The starting design is an antibody Fv modelled against a DUF1398 domain-containing protein.

Target sequence: MNPSVLNDCLARALAGAMTFPETIERMIADGVERYDADLALLQMRHYGPDGGAHTEEIPLPRAPAVAAEFSAEGVKGAIASIQRREIGYPEFLRRIMAAGAAAYSVYLNGRKAIYFGRCGDFHVEPFPPPADLRGGNP

Starting design: VH: QVQLQESGPGLVKPSQTLSLTCSFSGFSLTTEGVYVGWIRQPSGKGLEWLAYIYANDFKLYNPSLKSRLTISKDTSKNQVSLKITSVTAADTAVYFCARGRGQRTSYWGQGTLVTVSS VL: DIQMTQSTSSLSASVGDRVTITCRASQRIDELLAWYQQKPGKAVKLLIYYASRLQSGVPSRFSGSGSGTDYTLTISSLQQEDFATYFCQQNYGGTYTFGQGTKLEIK

Co-folded model of the target and the binder:
Amino acid sequence: MNPSVLNDCLARALAGAMTFPETIERMIADGVERYDADLALLQMRHYGPDGGAHTEEIPLPRAPAVAAEFSAEGVKGAIASIQRREIGYPEFLRRIMAAGAAAYSVYLNGRKAIYFGRCGDFHVEPFPPPADLRGGNP
Amino acid sequence: QVQLQESGPGLVKPSQTLSLTCSFSGFSLTTEGVYVGWIRQPSGKGLEWLAYIYANDFKLYNPSLKSRLTISKDTSKNQVSLKITSVTAADTAVYFCARGRGQRTSYWGQGTLVTVSS
Amino acid sequence: DIQMTQSTSSLSASVGDRVTITCRASQRIDELLAWYQQKPGKAVKLLIYYASRLQSGVPSRFSGSGSGTDYTLTISSLQQEDFATYFCQQNYGGTYTFGQGTKLEIK
């Protein structure tokens, strides 16, 4: 894992210069096996298979408070919107925080993300199938 | 109504630094995901992207030219500037300023010709 | 680097014709492709973004399609004002690469 590559991925995502699938592809190529976002602290942690780790700040403007109640429907709505390229990563983060997500973990080898509420509620979101197997437009 | 206008030196000698300024109106470079930047076109040839700068000051450069390019903005003046160091005849082109978001580079200036000649 | 190839540098056509211009990427670009129109003395104009979405104010005779590496721009009934040079452009991975252009000429 190269910290400069991971910092560049986050900076591009926050600027609107790179989509979520592009970001995932770059992190996989850099040897990331999973990463966590702490939305209370606005920090991101990347992990490699050999125990290597990299932590960085998420400089999110106008970050809302994390809502007390977790809404899986609110989280799923935000996921659908970023997958349809209707919103960027900063707005995605704002929406899931407003939907009560306090943290999320992305498992690149497990091809899923898990979103966590303040009371331990959660939503598991599988990755979509690889683009070459979908056979159509997203 | 969004407008972008390029200004440049017209003529630059080889090995010198080319400086370009884009002045724009009808928007401020403050909207998340919006960029302003530069595309060039040598005479009779295609378009080549050079650099974009985003509202949050994040910068993207064409990787093949990155070591020679510097993009910057002055938000209070509604200006974006590009410098290209160590110019050669290959840098002779019409230089366009453009504004966009994501894939939608929807506003283009009319371009300014820069000739690199001794 | 992702290269964009427009294999046809010029096409001749008549008003009323259906015209198809092709563009091929050197790798998959997830439909992150736009089409631009250039005429002498006029600003470059965006026609299509995300491979198939029509830009506001662009006539409905323009359409885009494609996926993976192969993309097309179609003009369903060519008008006099459509004679121009057409460029595809990708922005996958934070780089912006244009095709060489296809000049559409009056026959």

Every structure and binding outcome here comes from computation, not experiment. Binder residues are marked heavy or light, and each chain is numbered sequentially.

In CDR-H2, heavy Y54, N56 and F58 gather around target A15, with the two rings also covering target A17. Heavy E32 in CDR-H1 rests on target P90 and forms a salt bridge with R94. Light L32 lies against target T19, and light Y50 against target R85. In CDR-L3, light Y92 and G93 supply hydrogen bonds to target R12, E22 and E25. This design is the first lead, and each round mutates the current lead.

Round 1 makes light R28->V in CDR-L1, where the arginine only grazes target D132. If this variant were made, would it lose grip on the target?

Yes, its predicted grip loosens sharply, and the mutation is dropped. The variant cannot be placed on the target with confidence. So faint an original contact does not explain so large a loss.

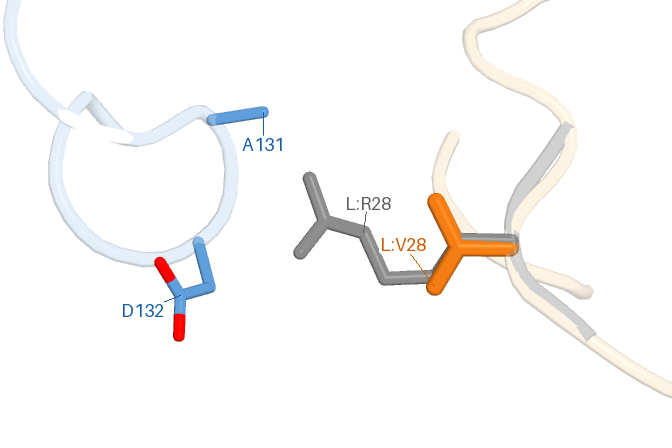
Light R28->V is overlaid on the earlier pose near target A131 and D132, with the old side chain gray, the new one orange and target residues blue. Here and below, any dashes link polar atoms that lie close in one sampled model; the description keeps to bonds found in a majority of the models.

Round 2 pairs heavy Q103->K in CDR-H3 with light G93->D. The glutamine has no stable contact, while the glycine's backbone hydrogen-bonds to target R12 and E22. How would binding shift if the binder took on both?

It is predicted to weaken greatly, with no reliable pose, and the pair is discarded. An aspartate beside target E22 may be repelled, though this round alone cannot separate the mutations.

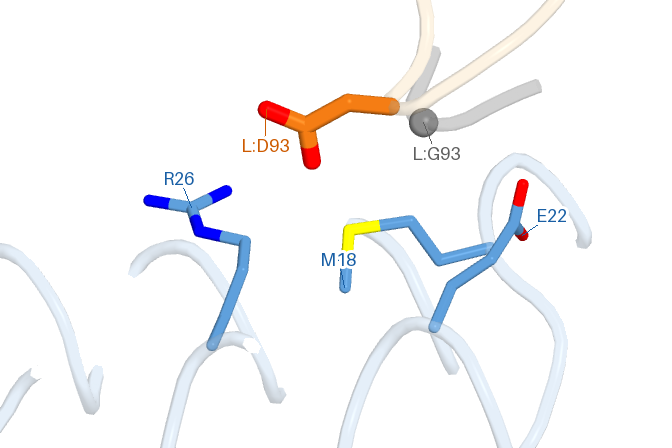
Light G93->D is shown with target M18, E22 and R26.

Round 3 combines light R28->N and light L32->Y in CDR-L1. The arginine brushes target D132, and the leucine sits against target T19. Does the pair do anything to binding at all?

Yes, it weakens predicted binding severely, so the current lead stands. No dependable pose emerges. Tyrosine may be too bulky here, but replacing light R28 was already costly alone and could account for the result.

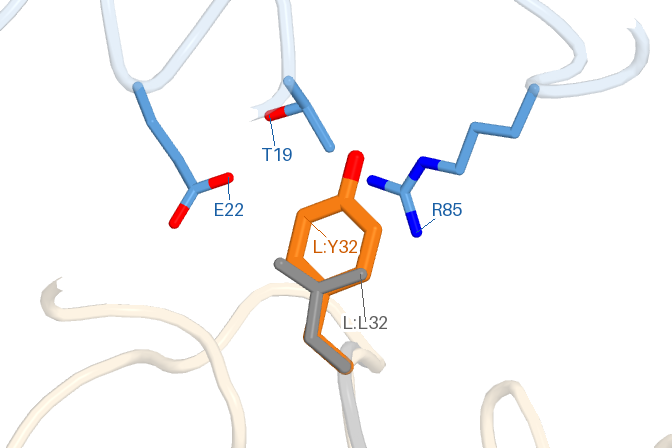
Light L32->Y is overlaid on the earlier pose beside target T19, E22 and R85.

Round 4 tries heavy Q103->K with light D30->T. The glutamine has no steady partner, and the CDR-L1 aspartate just skims target P21 and R85. What do these mutations do to affinity?

They raise predicted affinity, and both enter the current lead. Heavy K103 forms a salt bridge with target E22, while light T30 only grazes target E25. Elsewhere, light L32 leaves target T19, and heavy E32 comes near the like charge of target E91. Adding a positive charge and removing a negative one plausibly suits the acidic target E22 and E25, though neither mutation is tested alone. The lysine's presence here also points to light G93->D as the likelier problem in round 2.

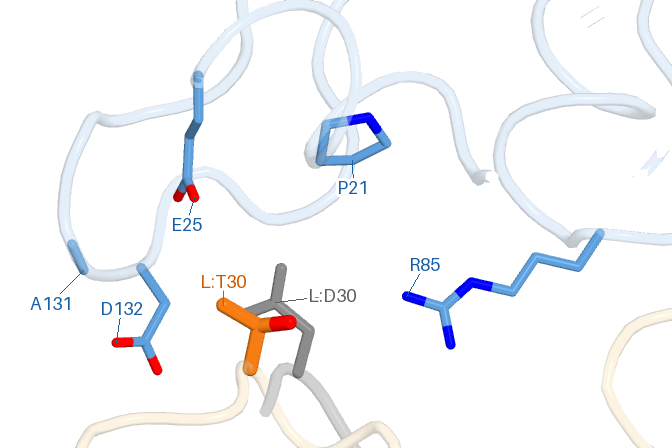
Light D30->T is shown with target P21, E25, R85, A131 and D132.

Round 5 brings heavy Y54->F and light R53->K. The tyrosine covers target A15 and A17, and the CDR-L2 arginine hardly reaches target R84. Is their effect on affinity positive, negative, or null?

The computed effect is positive, and both are carried forward. Heavy F54 covers the same alanines, and light K53 has no lasting contact. A ring without a hydroxyl may suit this nonpolar patch better, but the contacts change too little to show which mutation helps.

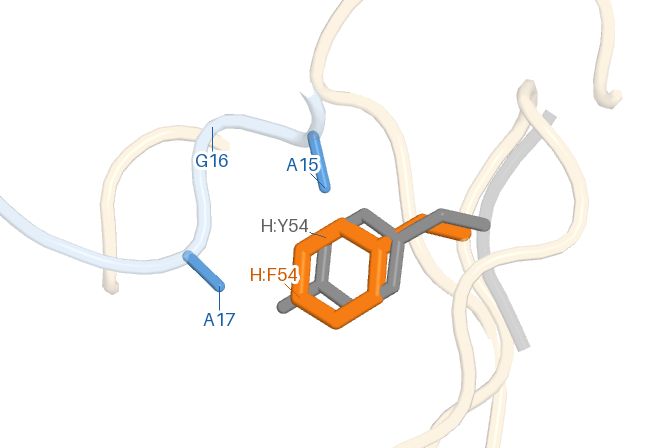
Heavy Y54->F is shown with target A15, G16 and A17.

Round 6 makes heavy E32->M and heavy F58->P. The glutamate now forms salt bridges with target R62 and R94, rests on P90 and lies near E91. The phenylalanine spans target A11, R12, A15 and A17. Would this variant lose grip on the target?

Yes, its modelled grip loosens drastically, and neither mutation is kept. There is no trustworthy pose. Methionine cannot form salt bridges, and proline removes the aromatic ring and may distort CDR-H2, so either could be responsible.

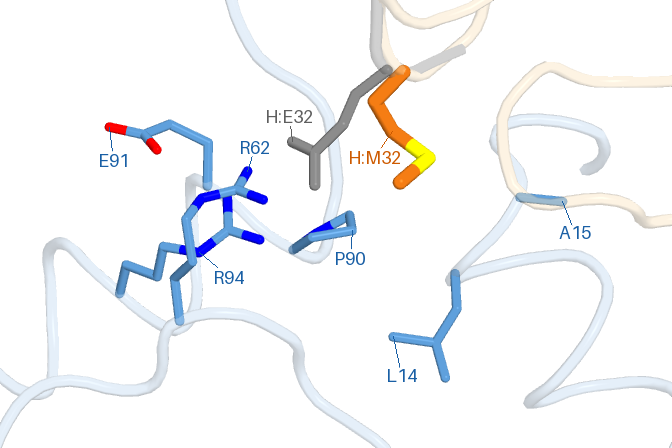
Heavy E32->M is overlaid on the earlier pose near target R62, P90, E91 and R94.

Round 7 joins heavy F58->E to light Y92->H. The phenylalanine covers the patch around target A15, while the tyrosine lies against target E22 and E25 and hydrogen-bonds to the latter. How would binding shift with these mutations?

It would likely be far weaker, by the prediction, and the current lead stays. The variant's placement is uncertain. Burying a carboxylate against alanines is probably costly, and histidine may not reach the tyrosine's partner, but the two effects cannot be separated.

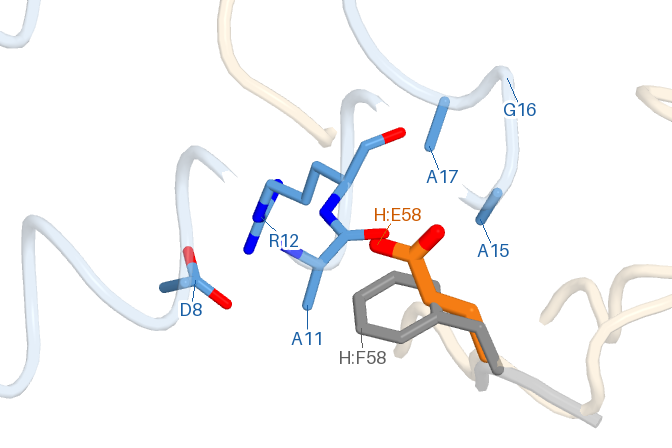
Heavy F58->E is overlaid on the earlier pose near target A11, R12, A15 and A17.

Round 8 couples heavy N56->L with light Y92->H. The asparagine touches target A15, and the tyrosine engages target E22 and E25. Does this combination do anything to binding?

Yes, it greatly weakens computed binding and is set aside. The binder adopts a different pose, with heavy L56 against target P21, E22 and E25 and a backbone hydrogen bond to E25. Light H92 merely brushes target M1. These contacts seem a poor exchange for the earlier arrangement, which either mutation could have upset.

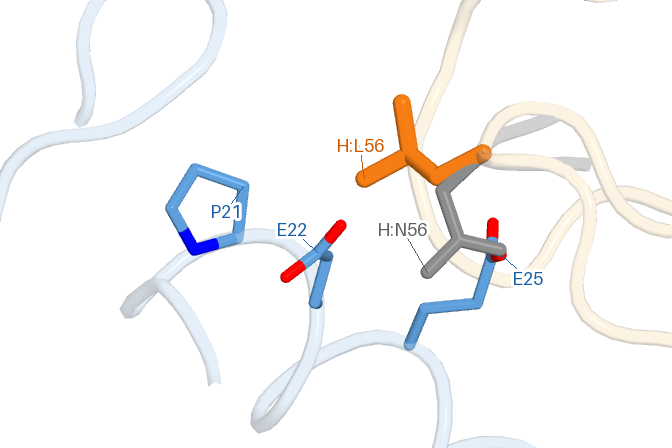
Heavy N56->L is shown with the two binders superimposed near target P21, E22 and E25.

Round 9 makes heavy N56->F and heavy K103->S. The asparagine sits on target A15. The lysine pairs with target E22, lies along T19 and hydrogen-bonds to the backbone of A17. What does the pair do to affinity?

It lowers predicted affinity steeply and is not retained. The pose changes here too: heavy F56 meets target P21 and E25, with a backbone hydrogen bond to E25, and heavy S103 holds nothing steadily. Losing the lysine's anchoring, crowding at heavy 56, or both may displace the binder.

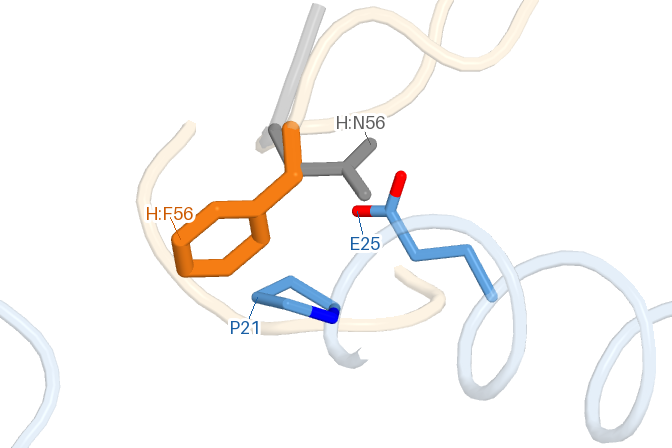
Heavy N56->F is shown with the two binders superimposed near target P21 and E25.

Round 10 tries heavy N56->W and heavy K103->H, replacing the asparagine on target A15 and the lysine that reaches target A17, T19 and E22. Is the effect on affinity positive, negative, or null?

The predicted effect is strongly negative, leaving the current lead in place. No convincing pose is found. Tryptophan may overfill a small space, and histidine, shorter and mostly uncharged, is probably a poor substitute for lysine.

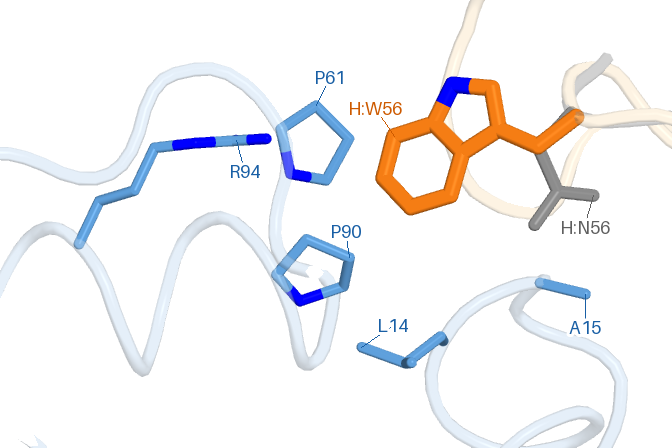
Heavy N56->W is overlaid on the earlier pose near target L14, A15, P61, P90 and R94.

Round 11 combines heavy E32->H and heavy K103->L. The glutamate's salt bridges go to target R62 and R94, and the lysine's to target E22. If this variant were made, would it lose grip?

Yes, its expected grip is much looser, and both mutations are dropped. It has no well-defined pose. Removing salt bridges at two separate sites is a likely cause, although each one's share is unknown.

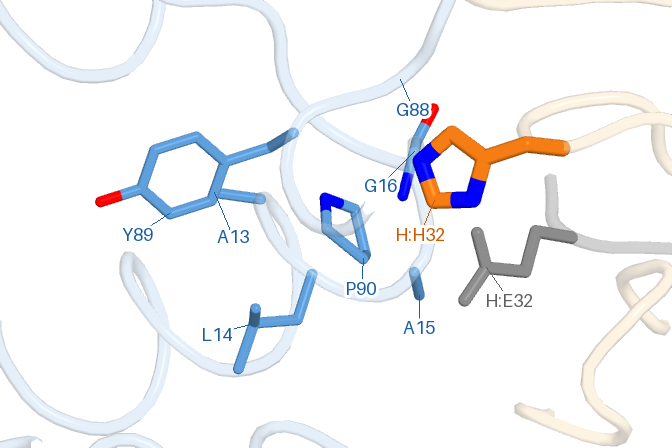
Heavy E32->H is shown with target L14, A15, G88, Y89 and P90.

Round 12 makes heavy G102->F in CDR-H3, where the glycine has no consistent target contact. How would binding shift if the binder took it on?

It is predicted to strengthen, and the mutation joins the current lead. The ring settles against target G16, R85, I87 and G88. Heavy E32 also gains a hydrogen bond to the backbone of target E91 and loses its salt bridge with R62. The phenylalanine probably helps by filling unused space between two target loops.

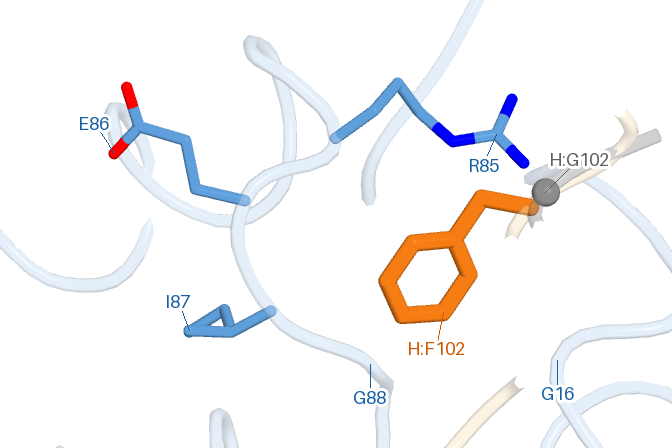
Heavy G102->F is shown with target G16, R85, E86, I87 and G88.

Round 13 tests heavy F58->L, replacing the ring that spans target A11, R12, A15 and A17. Does it do anything to binding at all?

Not really: predicted binding is about the same, and the current lead keeps phenylalanine. Leucine touches only target R12 and A15, which suggests that nonpolar cover of those residues is enough.

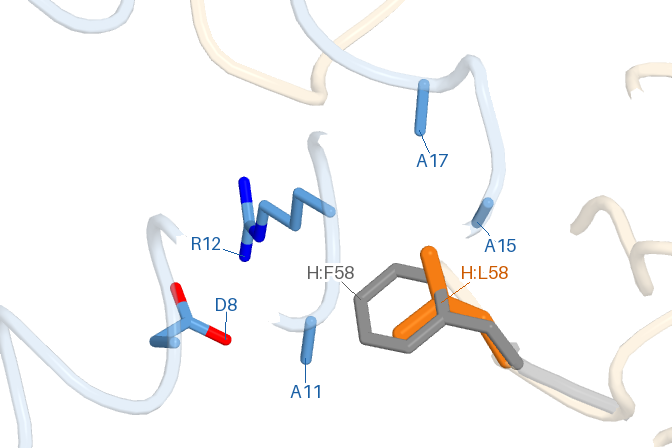
Heavy F58->L is shown with target D8, A11, R12, A15 and A17.

Round 14 makes light G93->N, where the glycine's backbone bonds to target R12 and E22. What does this do to affinity?

Nothing meaningful; computed affinity holds roughly steady, and glycine stays. Asparagine keeps the same backbone hydrogen bonds. Since it resembles aspartate in size, the trouble in round 2 looks more like charge than bulk.

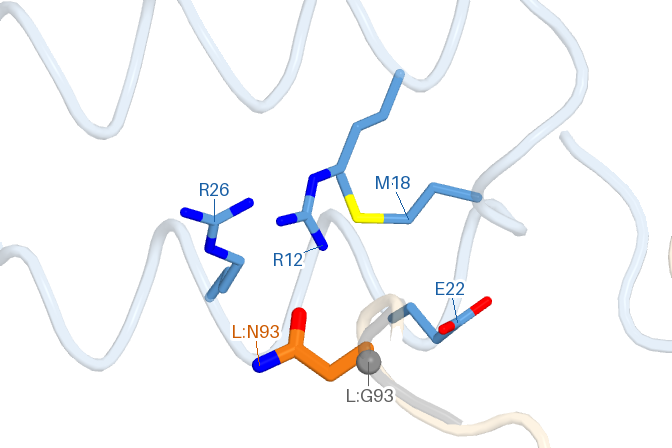
Light G93->N is shown with target R12, M18, E22 and R26.

Round 15 tries heavy E32->D. The glutamate rests on target P90, bonds to the backbone of E91 and pairs with R94. Is the effect on affinity positive, negative, or null?

It is roughly null in the prediction, so glutamate remains. Aspartate loses the backbone bond but keeps the contact with target P90 and the salt bridge with R94. Charge appears to matter more than length here.

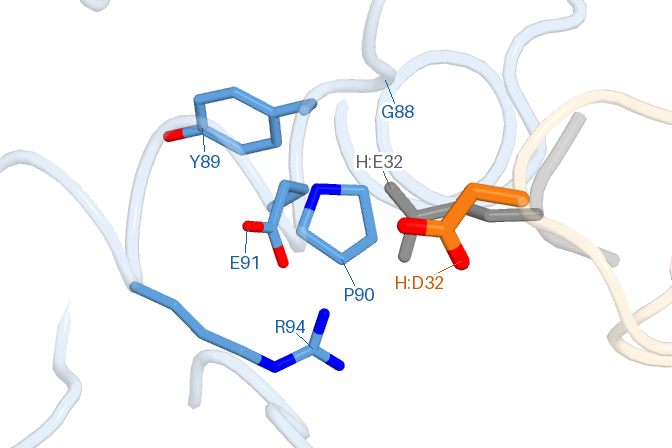
Heavy E32->D is shown with target G88, Y89, P90, E91 and R94.

The best design is the lead from round 12, which is predicted to bind far better than the start. It carries heavy Y54->F, G102->F and Q103->K, with light D30->T and R53->K.

Final design: VH: QVQLQESGPGLVKPSQTLSLTCSFSGFSLTTEGVYVGWIRQPSGKGLEWLAYIFANDFKLYNPSLKSRLTISKDTSKNQVSLKITSVTAADTAVYFCARGRFKRTSYWGQGTLVTVSS VL: DIQMTQSTSSLSASVGDRVTITCRASQRITELLAWYQQKPGKAVKLLIYYASKLQSGVPSRFSGSGSGTDYTLTISSLQQEDFATYFCQQNYGGTYTFGQGTKLEIK

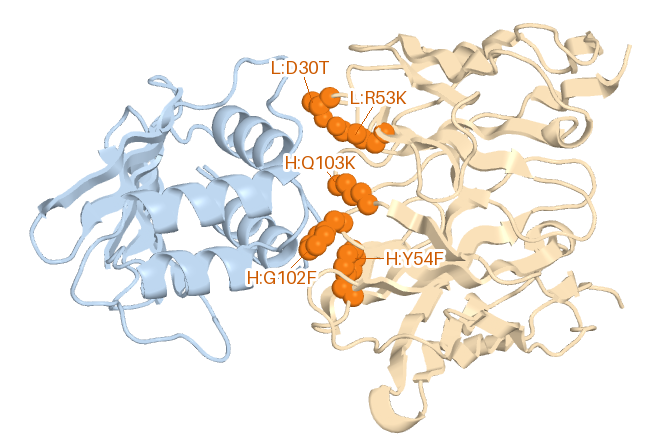
The final complex is shown with the target pale blue, the binder pale orange and the side chains that differ from the start as orange spheres.

The predictions favor a binder that covers this target's small nonpolar residues and matches the charges around them. The patch at target A15 and A17 suits hydrophobic side chains: phenylalanine at heavy 54, and phenylalanine or leucine at heavy 58. Phenylalanine at heavy 102, between target G16 and the loop from R85 to G88, gives the only gain traced to a single mutation. Target R94 suits either acidic residue at heavy 32. Target E22 and E25 suit positive charges and hydrogen-bond donors, namely heavy K103, light Y92 and light R28, which forms a salt bridge with target E25 in the final design. Light 93 works through its backbone and accepts glycine or asparagine.

The predictions argue against replacing light R28 and, probably, against an acid at light 93. On the less certain evidence of paired mutations, they also disfavor large hydrophobic residues at heavy 56, proline or glutamate at heavy 58, histidine at light 92, and loss of the charge at heavy 32 or 103.